Designing a minibinder against a Colletotrichum Ecp2 domain protein

The target is an Ecp2 effector domain-containing protein from the fungus Colletotrichum, and the sequence used here may cover just one domain.

Target sequence: MKFSNTLQAFTLAIAGLAQALPDGWYEGTTLSNGTVEAKPLGASDSKLFTIVPSPDWENSVSERLGRRSTSCWGSALDRAGTDAAVSAWKNKVGPTGAYALRSGSNPKAIWFIRRGAKVYYCINAPNSSGSLDLIDINHALKQMDTACPRYTAGNFRWDGSVEIFGKAAENVPICRG

Starting binder, 72 residues: DLLRDLRRLLELIAGGAPSPEIPELARRVFGAERAEVVVEAADAHRVRTQRAYRQEAYAQGIDPDEYRRRQQ

Backbone model:
């Protein structure tokens, strides 16, 4: 009986579903071809993985305009996951503190994943710095909620700055420069 | 000349956005050994300037982008 072959194929399908990213904090850099190299925050480079652009997300046309503060990407996000990831960010910066971030040779982002929803802070240029506090987070979220449908992917960019705060599905490249 | 390069460098820094010209100008004006420190200092100044505009705008209940435009 060849049930073992059927069982192995079923196991591979389950393993494919297990490719969803675990909840938690991540860091990543965006290469010139749009691919994001990412790992759990603070992990060794042996934990690096990639997030590769797909044709569907190429419809992030509003990022190409360059003048707008808010871009809407349209993808629906898990609501509880989004709220939890926002809360994680607010806890990370604290009520009176700030989160500092500096990019290297490539744009750099830090993000939190919950239930497939990613909330991120991006330094969208090489060799640059930024600082994110609670008022910044609240402002960026208000701008996105005003311009875009609630609980959909999108981001806010401060004019004249390289800083972006945004929401995306876990498998979507961000911080593209 | 060196004065022109320095003025261009300061102009780019005041503009607030990164530019590939900034590291090159820093190297020409201050030398290769000091360029990284100058670039980091310029970036820190840009960040502080951006923080100042945002904090002032938030305190006034004004959109930071609108506040920044009015100050120019």
């Amino acid at each position: 009986m060849k049930f073992s072959n059927t069982l192995q194929a079923f196991t591979l399908a389950i393993a494919g579903l297990a490719q969803a990213l675990p909840d938690g904090w991540y860091e990543g850099t965006t290469l010139s071809n749009g691919t994001v190299e990412a790992k759990p925050l603070g992990a060794s480079d042996s934990k690096l993985f990639t997030i590769v652009p797909s044709p569907d997300w190429e419809n992030s046309v509003s990022e190409r305009l360059g003048r707008r503060s808010t871009s809407c990407w349209g993808s629906a996000l898990d609501r509880a996951g989004t709220d939890a990831a926002v809360s994680a960010w607010k806890n990370k910066v604290g009520p009176t503190g700030a989160y500092a971030l500096r990019s290297g040779s490539n744009p750099k982002a830090i993000w939190f994943i919950r239930r497939g929803a990613k909330v991120y802070y991006c330094i969208n240029a090489p060799n640059s710095s930024g600082s994110l506090d609670l008022i910044d987070i609240n402002h960026a979220l208000k701008q996105m909620d005003t311009a875009c449908p609630r609980y959909t992917a999108g981001n806010f960019r401060w004019d004249g700055s390289v800083e972006i705060f945004g929401k995306a599905a876990e498998n979507v490249p961000i911080c593209r420069g | 000349d060196l004065l022109r390069d320095l003025r261009r460098l300061l102009e780019l820094i005041a503009g607030g956005a990164p530019s590939p010209e900034i590291p090159e100008l820093a190297r020409r004006v201050f030398g290769a050994e000091r360029a990284e420190v100058v670039v980091e200092a310029a970036d820190a100044h840009r960040v502080r300037t951006q923080r100042a505009y945002r904090q002032e705008a938030y305190a006034q209940g004004i959109d930071p982008d609108e506040y920044r435009r009015r100050q120019q």

The site combines a target helix carrying Asp136 and His139, strand residues such as Arg102 and Ser129, and a loop from Trp158 to Val162. The binder meets it mainly with its third and fourth helices. Every structure and outcome here reflects a model's prediction of the interface, and none comes from an experiment. Mutations are in the binder, and each variant is compared with the baseline, the best design so far.

What does p.Arg46Gln/p.Arg51Pro do? It underperforms badly in silico, with no reliable placement on the target. In the baseline, Arg46 hydrogen-bonds to the target's Ser129 backbone, while Arg51 bonds to its Ser131 backbone and forms salt bridges with Asp133 and Asp136. Proline cannot supply these and may also kink the third helix.

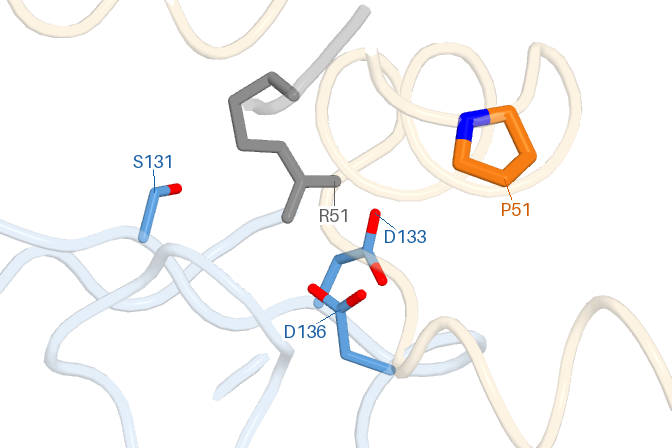
The p.Arg51Pro variant laid onto the earlier pose near Ser131, Asp133 and Asp136, with the old side chain gray, the new one orange and target residues blue. These views use one predicted model apiece and draw its polar contacts as dashes; a bond that most other predictions lack is treated as absent in the text.

How does p.Glu40Gln/p.Pro64Arg fare? It falls far below the baseline, and its pose is uncertain. Glu40 only grazes the target's Arg102, whereas Pro64 rests against the target's His139. A long, charged arginine may fit poorly in place of that compact ring, though either mutation could be responsible.

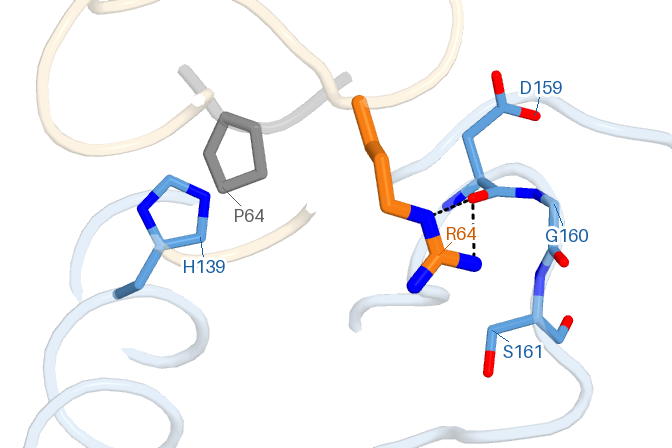
Close-up of p.Pro64Arg with target residues His139, Asp159, Gly160 and Ser161.

And p.Arg46Val/p.Pro64Gln? This variant underperforms, yielding no trustworthy pose. Valine cannot reproduce Arg46's hydrogen bond to the target's Ser129, and glutamine replaces the proline lying against the target's His139. The two costs cannot be separated.

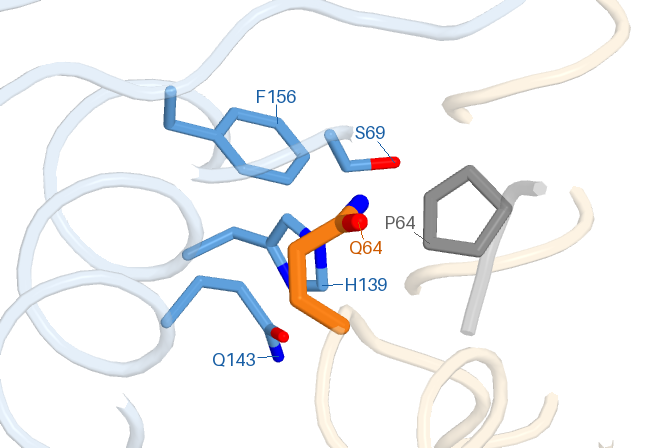
The p.Pro64Gln variant overlaid on the earlier pose, with the target's Ser69, His139, Gln143 and Phe156.

What about p.Asp63Lys alone? It underperforms by a wide margin, leaving the docking unresolved. Asp63, in the loop before the fourth helix, only brushes the target's His139, which hardly explains the drop. Aspartate often caps the start of a helix, so the loss may be structural.

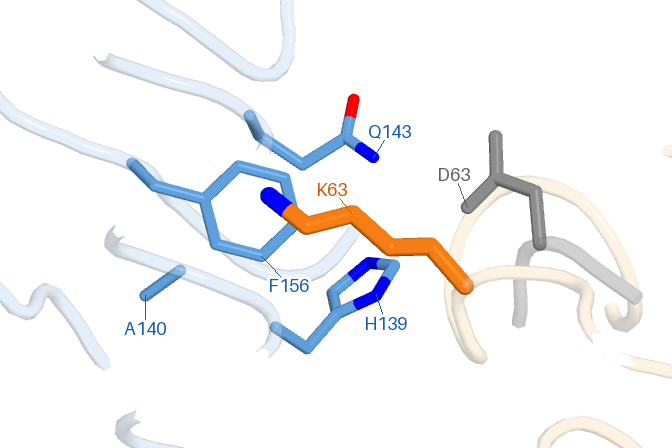
The p.Asp63Lys variant overlaid on the earlier pose, with the target's His139, Ala140, Gln143 and Phe156.

Where does p.Pro18Lys/p.Tyr58Phe land? Far behind the baseline, without a dependable pose. The binder's loop residue Pro18 sits against the target's Val162. Tyr58 lies on the target's Ile135, Asp136 and His139 and hydrogen-bonds to Asp136 and Trp158. Phenylalanine lacks tyrosine's hydroxyl, a plausible cost, but lysine beside a hydrophobic valine could also contribute.

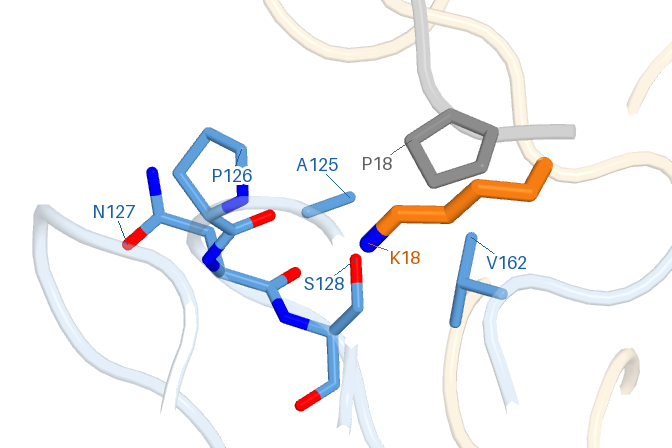
The p.Pro18Lys variant overlaid on the earlier pose, near the target's Ala125 to Ser128 and Val162.

How do the charge-preserving swaps p.Arg51Lys/p.Asp65Glu do? They underperform, and the model cannot settle on a pose. Lysine lacks the forked group with which Arg51 reaches several target partners. Glutamate is longer than Asp65, which hydrogen-bonds to the target's Ser69 and Asp159 backbone. Geometry seems to matter at one or both positions.

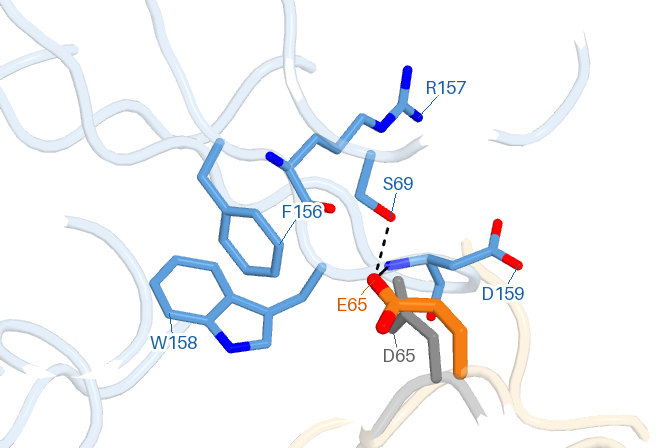
Close-up of p.Asp65Glu with the target's Ser69 and Phe156 to Asp159.

What happens with p.Arg51Glu/p.Asp65Ser? The variant underperforms heavily and has no convincing placement. Glutamate would put a negative charge where Arg51 faces the target's Asp133 and Asp136, probably turning attraction into repulsion. Serine may also be too short for Asp65's hydrogen bonds.

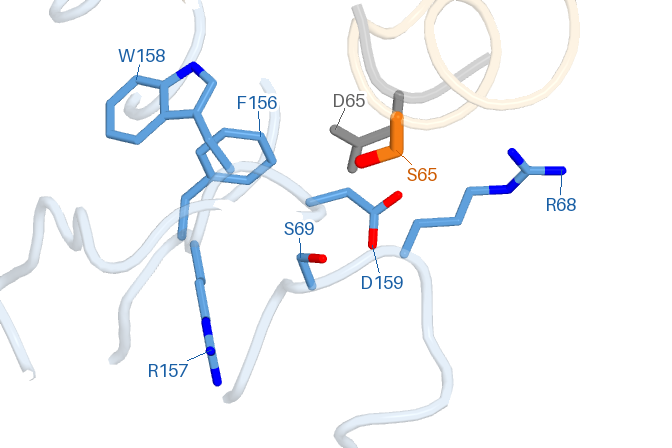
Close-up of p.Asp65Ser with the target's Arg68, Ser69 and Phe156 to Asp159.

How does p.Gln50Asp/p.Arg51Tyr compare? It does much worse in silico, again with an uncertain pose. Gln50 hydrogen-bonds to the target's Gly160 backbone and leans on Ser161, and aspartate has neither its reach nor its amide donor. Tyrosine, meanwhile, cannot replace Arg51's salt bridges.

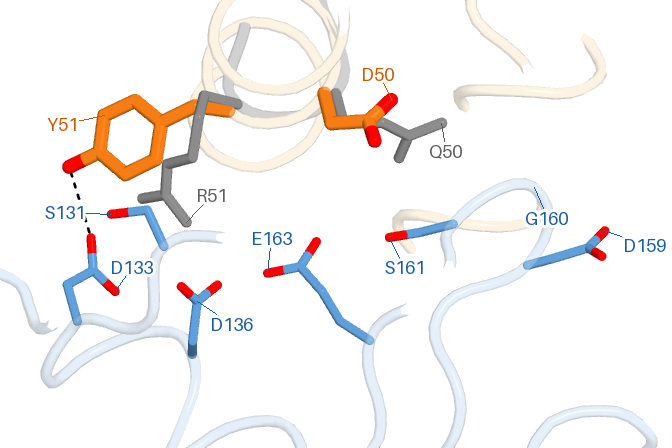
Close-up of p.Gln50Asp/p.Arg51Tyr with target residues including Asp133, Asp136, Gly160 and Ser161.

What comes of p.Asp43Trp/p.Asp63Val? A large drop, with no credible docking. Asp43 forms a salt bridge with the target's Arg102 and hydrogen-bonds to both the side chain and backbone of its Ser129. Bulky, neutral tryptophan seems ill suited to that polar spot, and valine would remove any helix cap at binder position 63.

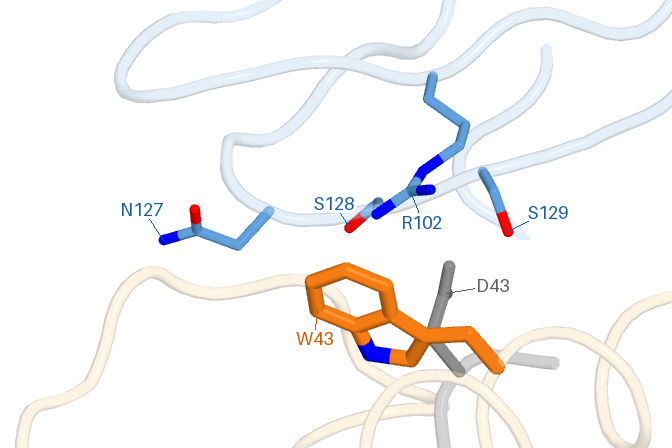
Close-up of p.Asp43Trp with the target's Arg102, Asn127, Ser128 and Ser129.

And p.Pro18Leu/p.Asp43Ser? The pair underperforms, and its placement remains doubtful. Leucine could in principle take over Pro18's contact with the target's Val162, but serine cannot form Asp43's salt bridge with the target's Arg102. That lost charge is a likely, though unisolated, cause.

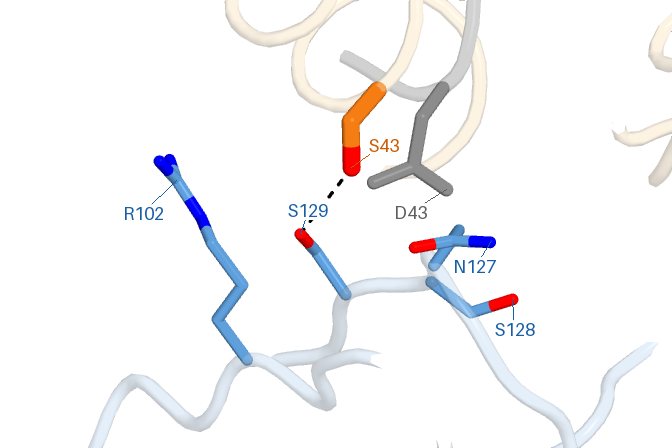
Close-up of p.Asp43Ser with the target's Arg102, Asn127, Ser128 and Ser129.

What does p.Pro18Asn/p.Asp65Asn bring? It outperforms by a wide margin in silico and becomes the baseline. Asn18 keeps the contact with the target's Val162. Asn65 retains the aspartate's contacts and adds a hydrogen bond to the target's Arg157 backbone, while the binder's Pro64 now also touches the target's Trp158. An amide of the same size adds a donor and removes a negative charge beside the target's Asp159. That may explain the gain, although neither mutation is tested alone.

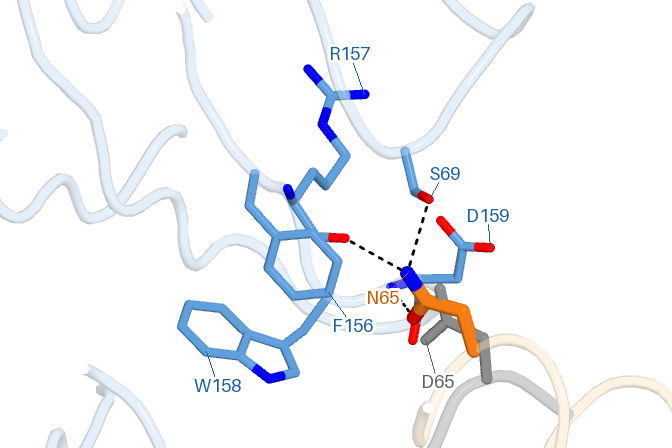
Close-up of p.Asp65Asn with the target's Ser69 and Phe156 to Asp159.

Does p.Arg4Ala matter? It performs about level with the baseline and is not kept. Position 4 lies in the binder's first helix, where neither side chain makes lasting contact with the target.

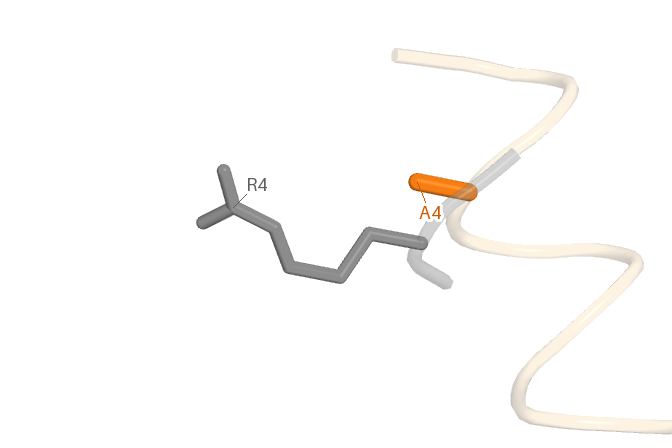
Close-up of p.Arg4Ala, with no target residue near enough to draw.

How does p.Asn65Leu fare? It underperforms sharply, and the pose becomes unreliable. Leucine is close to asparagine in size, but its side chain cannot hydrogen-bond to the target's Ser69 or the backbone of Arg157 and Asp159. This single mutation suggests that the polar group matters.

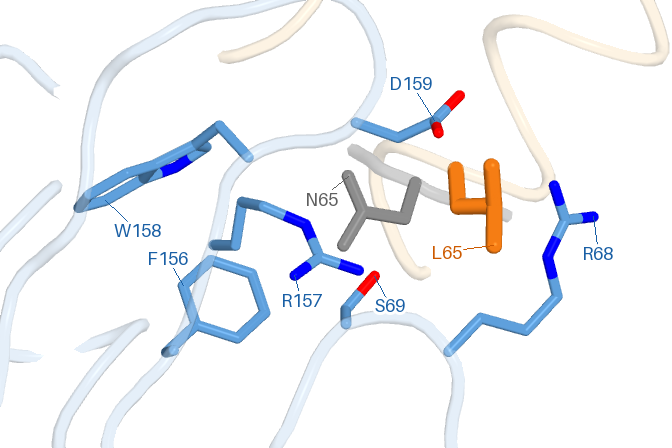
Close-up of p.Asn65Leu with the target's Arg68, Ser69 and Phe156 to Asp159.

What about p.Gly16Asp? It makes no appreciable difference, so the baseline stands. The binder's loop residue Gly16 just skims the target's Gly160, and aspartate finds no stable partner there.

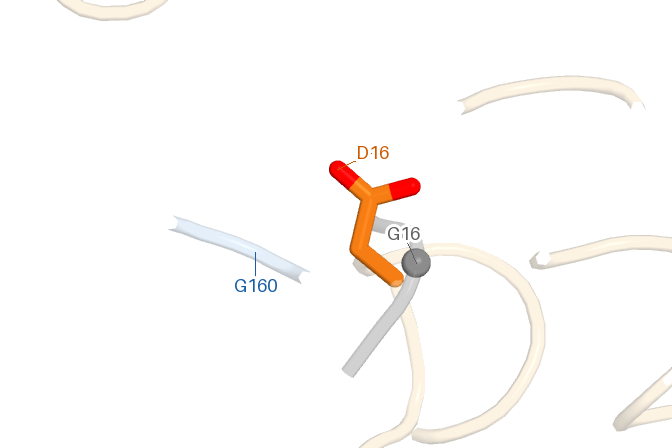
Close-up of p.Gly16Asp with the target's Gly160.

Where does p.Asn18Tyr/p.Tyr53Arg land? It strongly outperforms the baseline and replaces it. Tyr18 keeps the contact with the target's Val162, extends to Ala125, and forms a backbone-to-backbone hydrogen bond with Gly160. The binder's Gln50 loses a bond to the target's Asp159 backbone. Position 53 has no persistent target contact before or after, so the aromatic ring covering a small hydrophobic patch is the likelier explanation, though Arg53 could help indirectly.

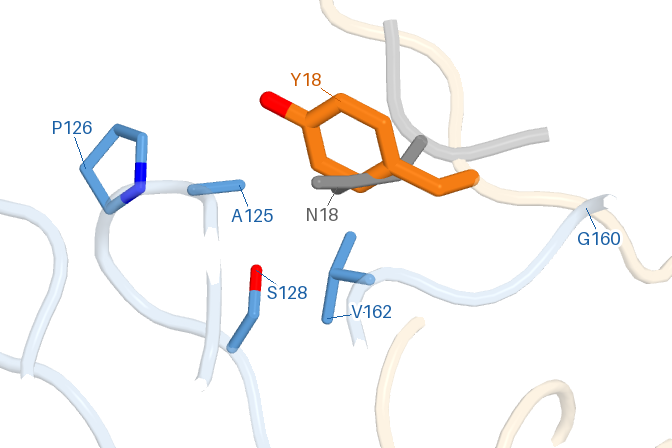
Close-up of p.Asn18Tyr with the target's Ala125, Pro126, Ser128, Gly160 and Val162.

What does p.Gly16Asp do on this baseline? Here it outperforms in silico and is carried forward. Neither residue holds a contact with the target, and the binder's Asp43 and Val47 stop packing against the target's Ser129, so the contacts do not explain the gain. The mutation's effect appears to depend on the surrounding sequence.

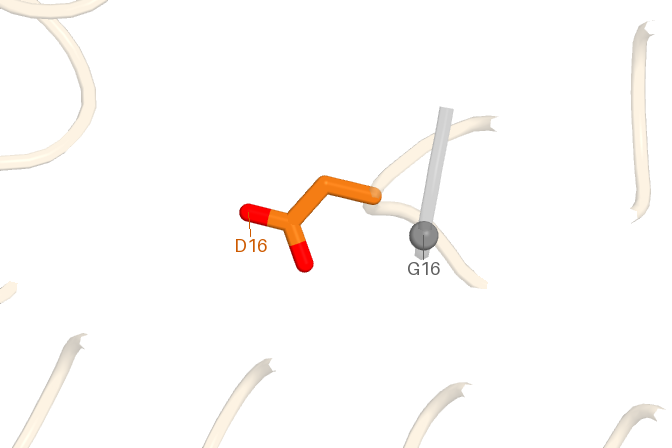
Close-up of p.Gly16Asp, with no target residue within drawing range.

And p.Asn65Met? It underperforms and is dropped. Methionine rests against the target's Trp158 and Asp159 but gives up the hydrogen bonds to the Arg157 and Asp159 backbone. The binder's Pro64 and Arg68 also lose packing, while its Ala17 gains a contact with the target's Gly160. As with leucine, hydrophobic bulk seems a poor substitute for the amide.

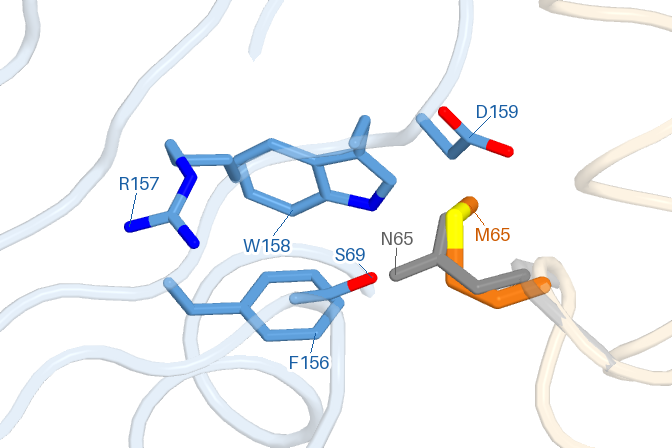
Close-up of p.Asn65Met with the target's Ser69 and Phe156 to Asp159.

The best design overall carries p.Gly16Asp/p.Pro18Tyr/p.Tyr53Arg/p.Asp65Asn. It far outperforms the start in silico, with a confidently predicted interface.

Final sequence: DLLRDLRRLLELIAGDAYSPEIPELARRVFGAERAEVVVEAADAHRVRTQRARRQEAYAQGIDPNEYRRRQQ

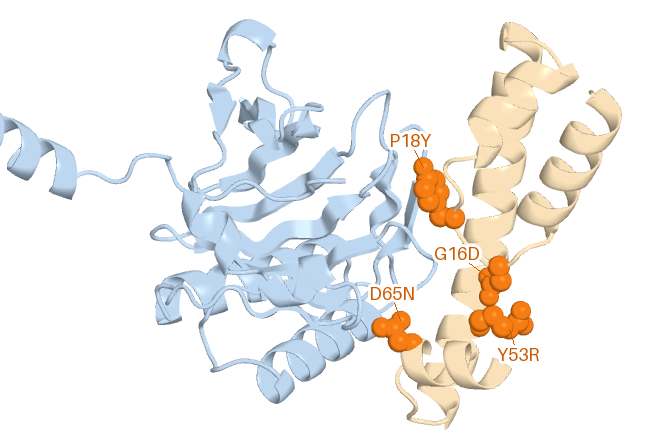
The whole final complex, target pale blue and binder pale orange, with side chains that differ from the start as orange spheres.

The predictions favor a binder whose third helix matches the target's charges: Asp43 against the target's Arg102, Arg51 against its Asp133 and Asp136, and Arg54 against its Asp136 and Glu163. The binder's Arg46 and Gln50 supply hydrogen bonds to the target backbone, and Tyr58 offers both a ring and a hydroxyl to the target helix. Evidence for these comes from contacts and paired mutations, so their individual weights are uncertain.

Around that core, the predictions favor an aromatic residue at binder position 18, over the target's Ala125 and Val162, and Asp63 and compact Pro64 beside the target's His139. Position 65 does best with a short, neutral amide that bonds to the target backbone, with the binder's Arg68 and Arg69 flanking the target's Asp159. Asp16 helps in the final context, for unclear reasons. The clearest things to avoid are hydrophobic side chains at binder position 65 and lysine at 63, and every variant that replaces Asp43, Arg46, Arg51 or Pro64 also underperforms in silico.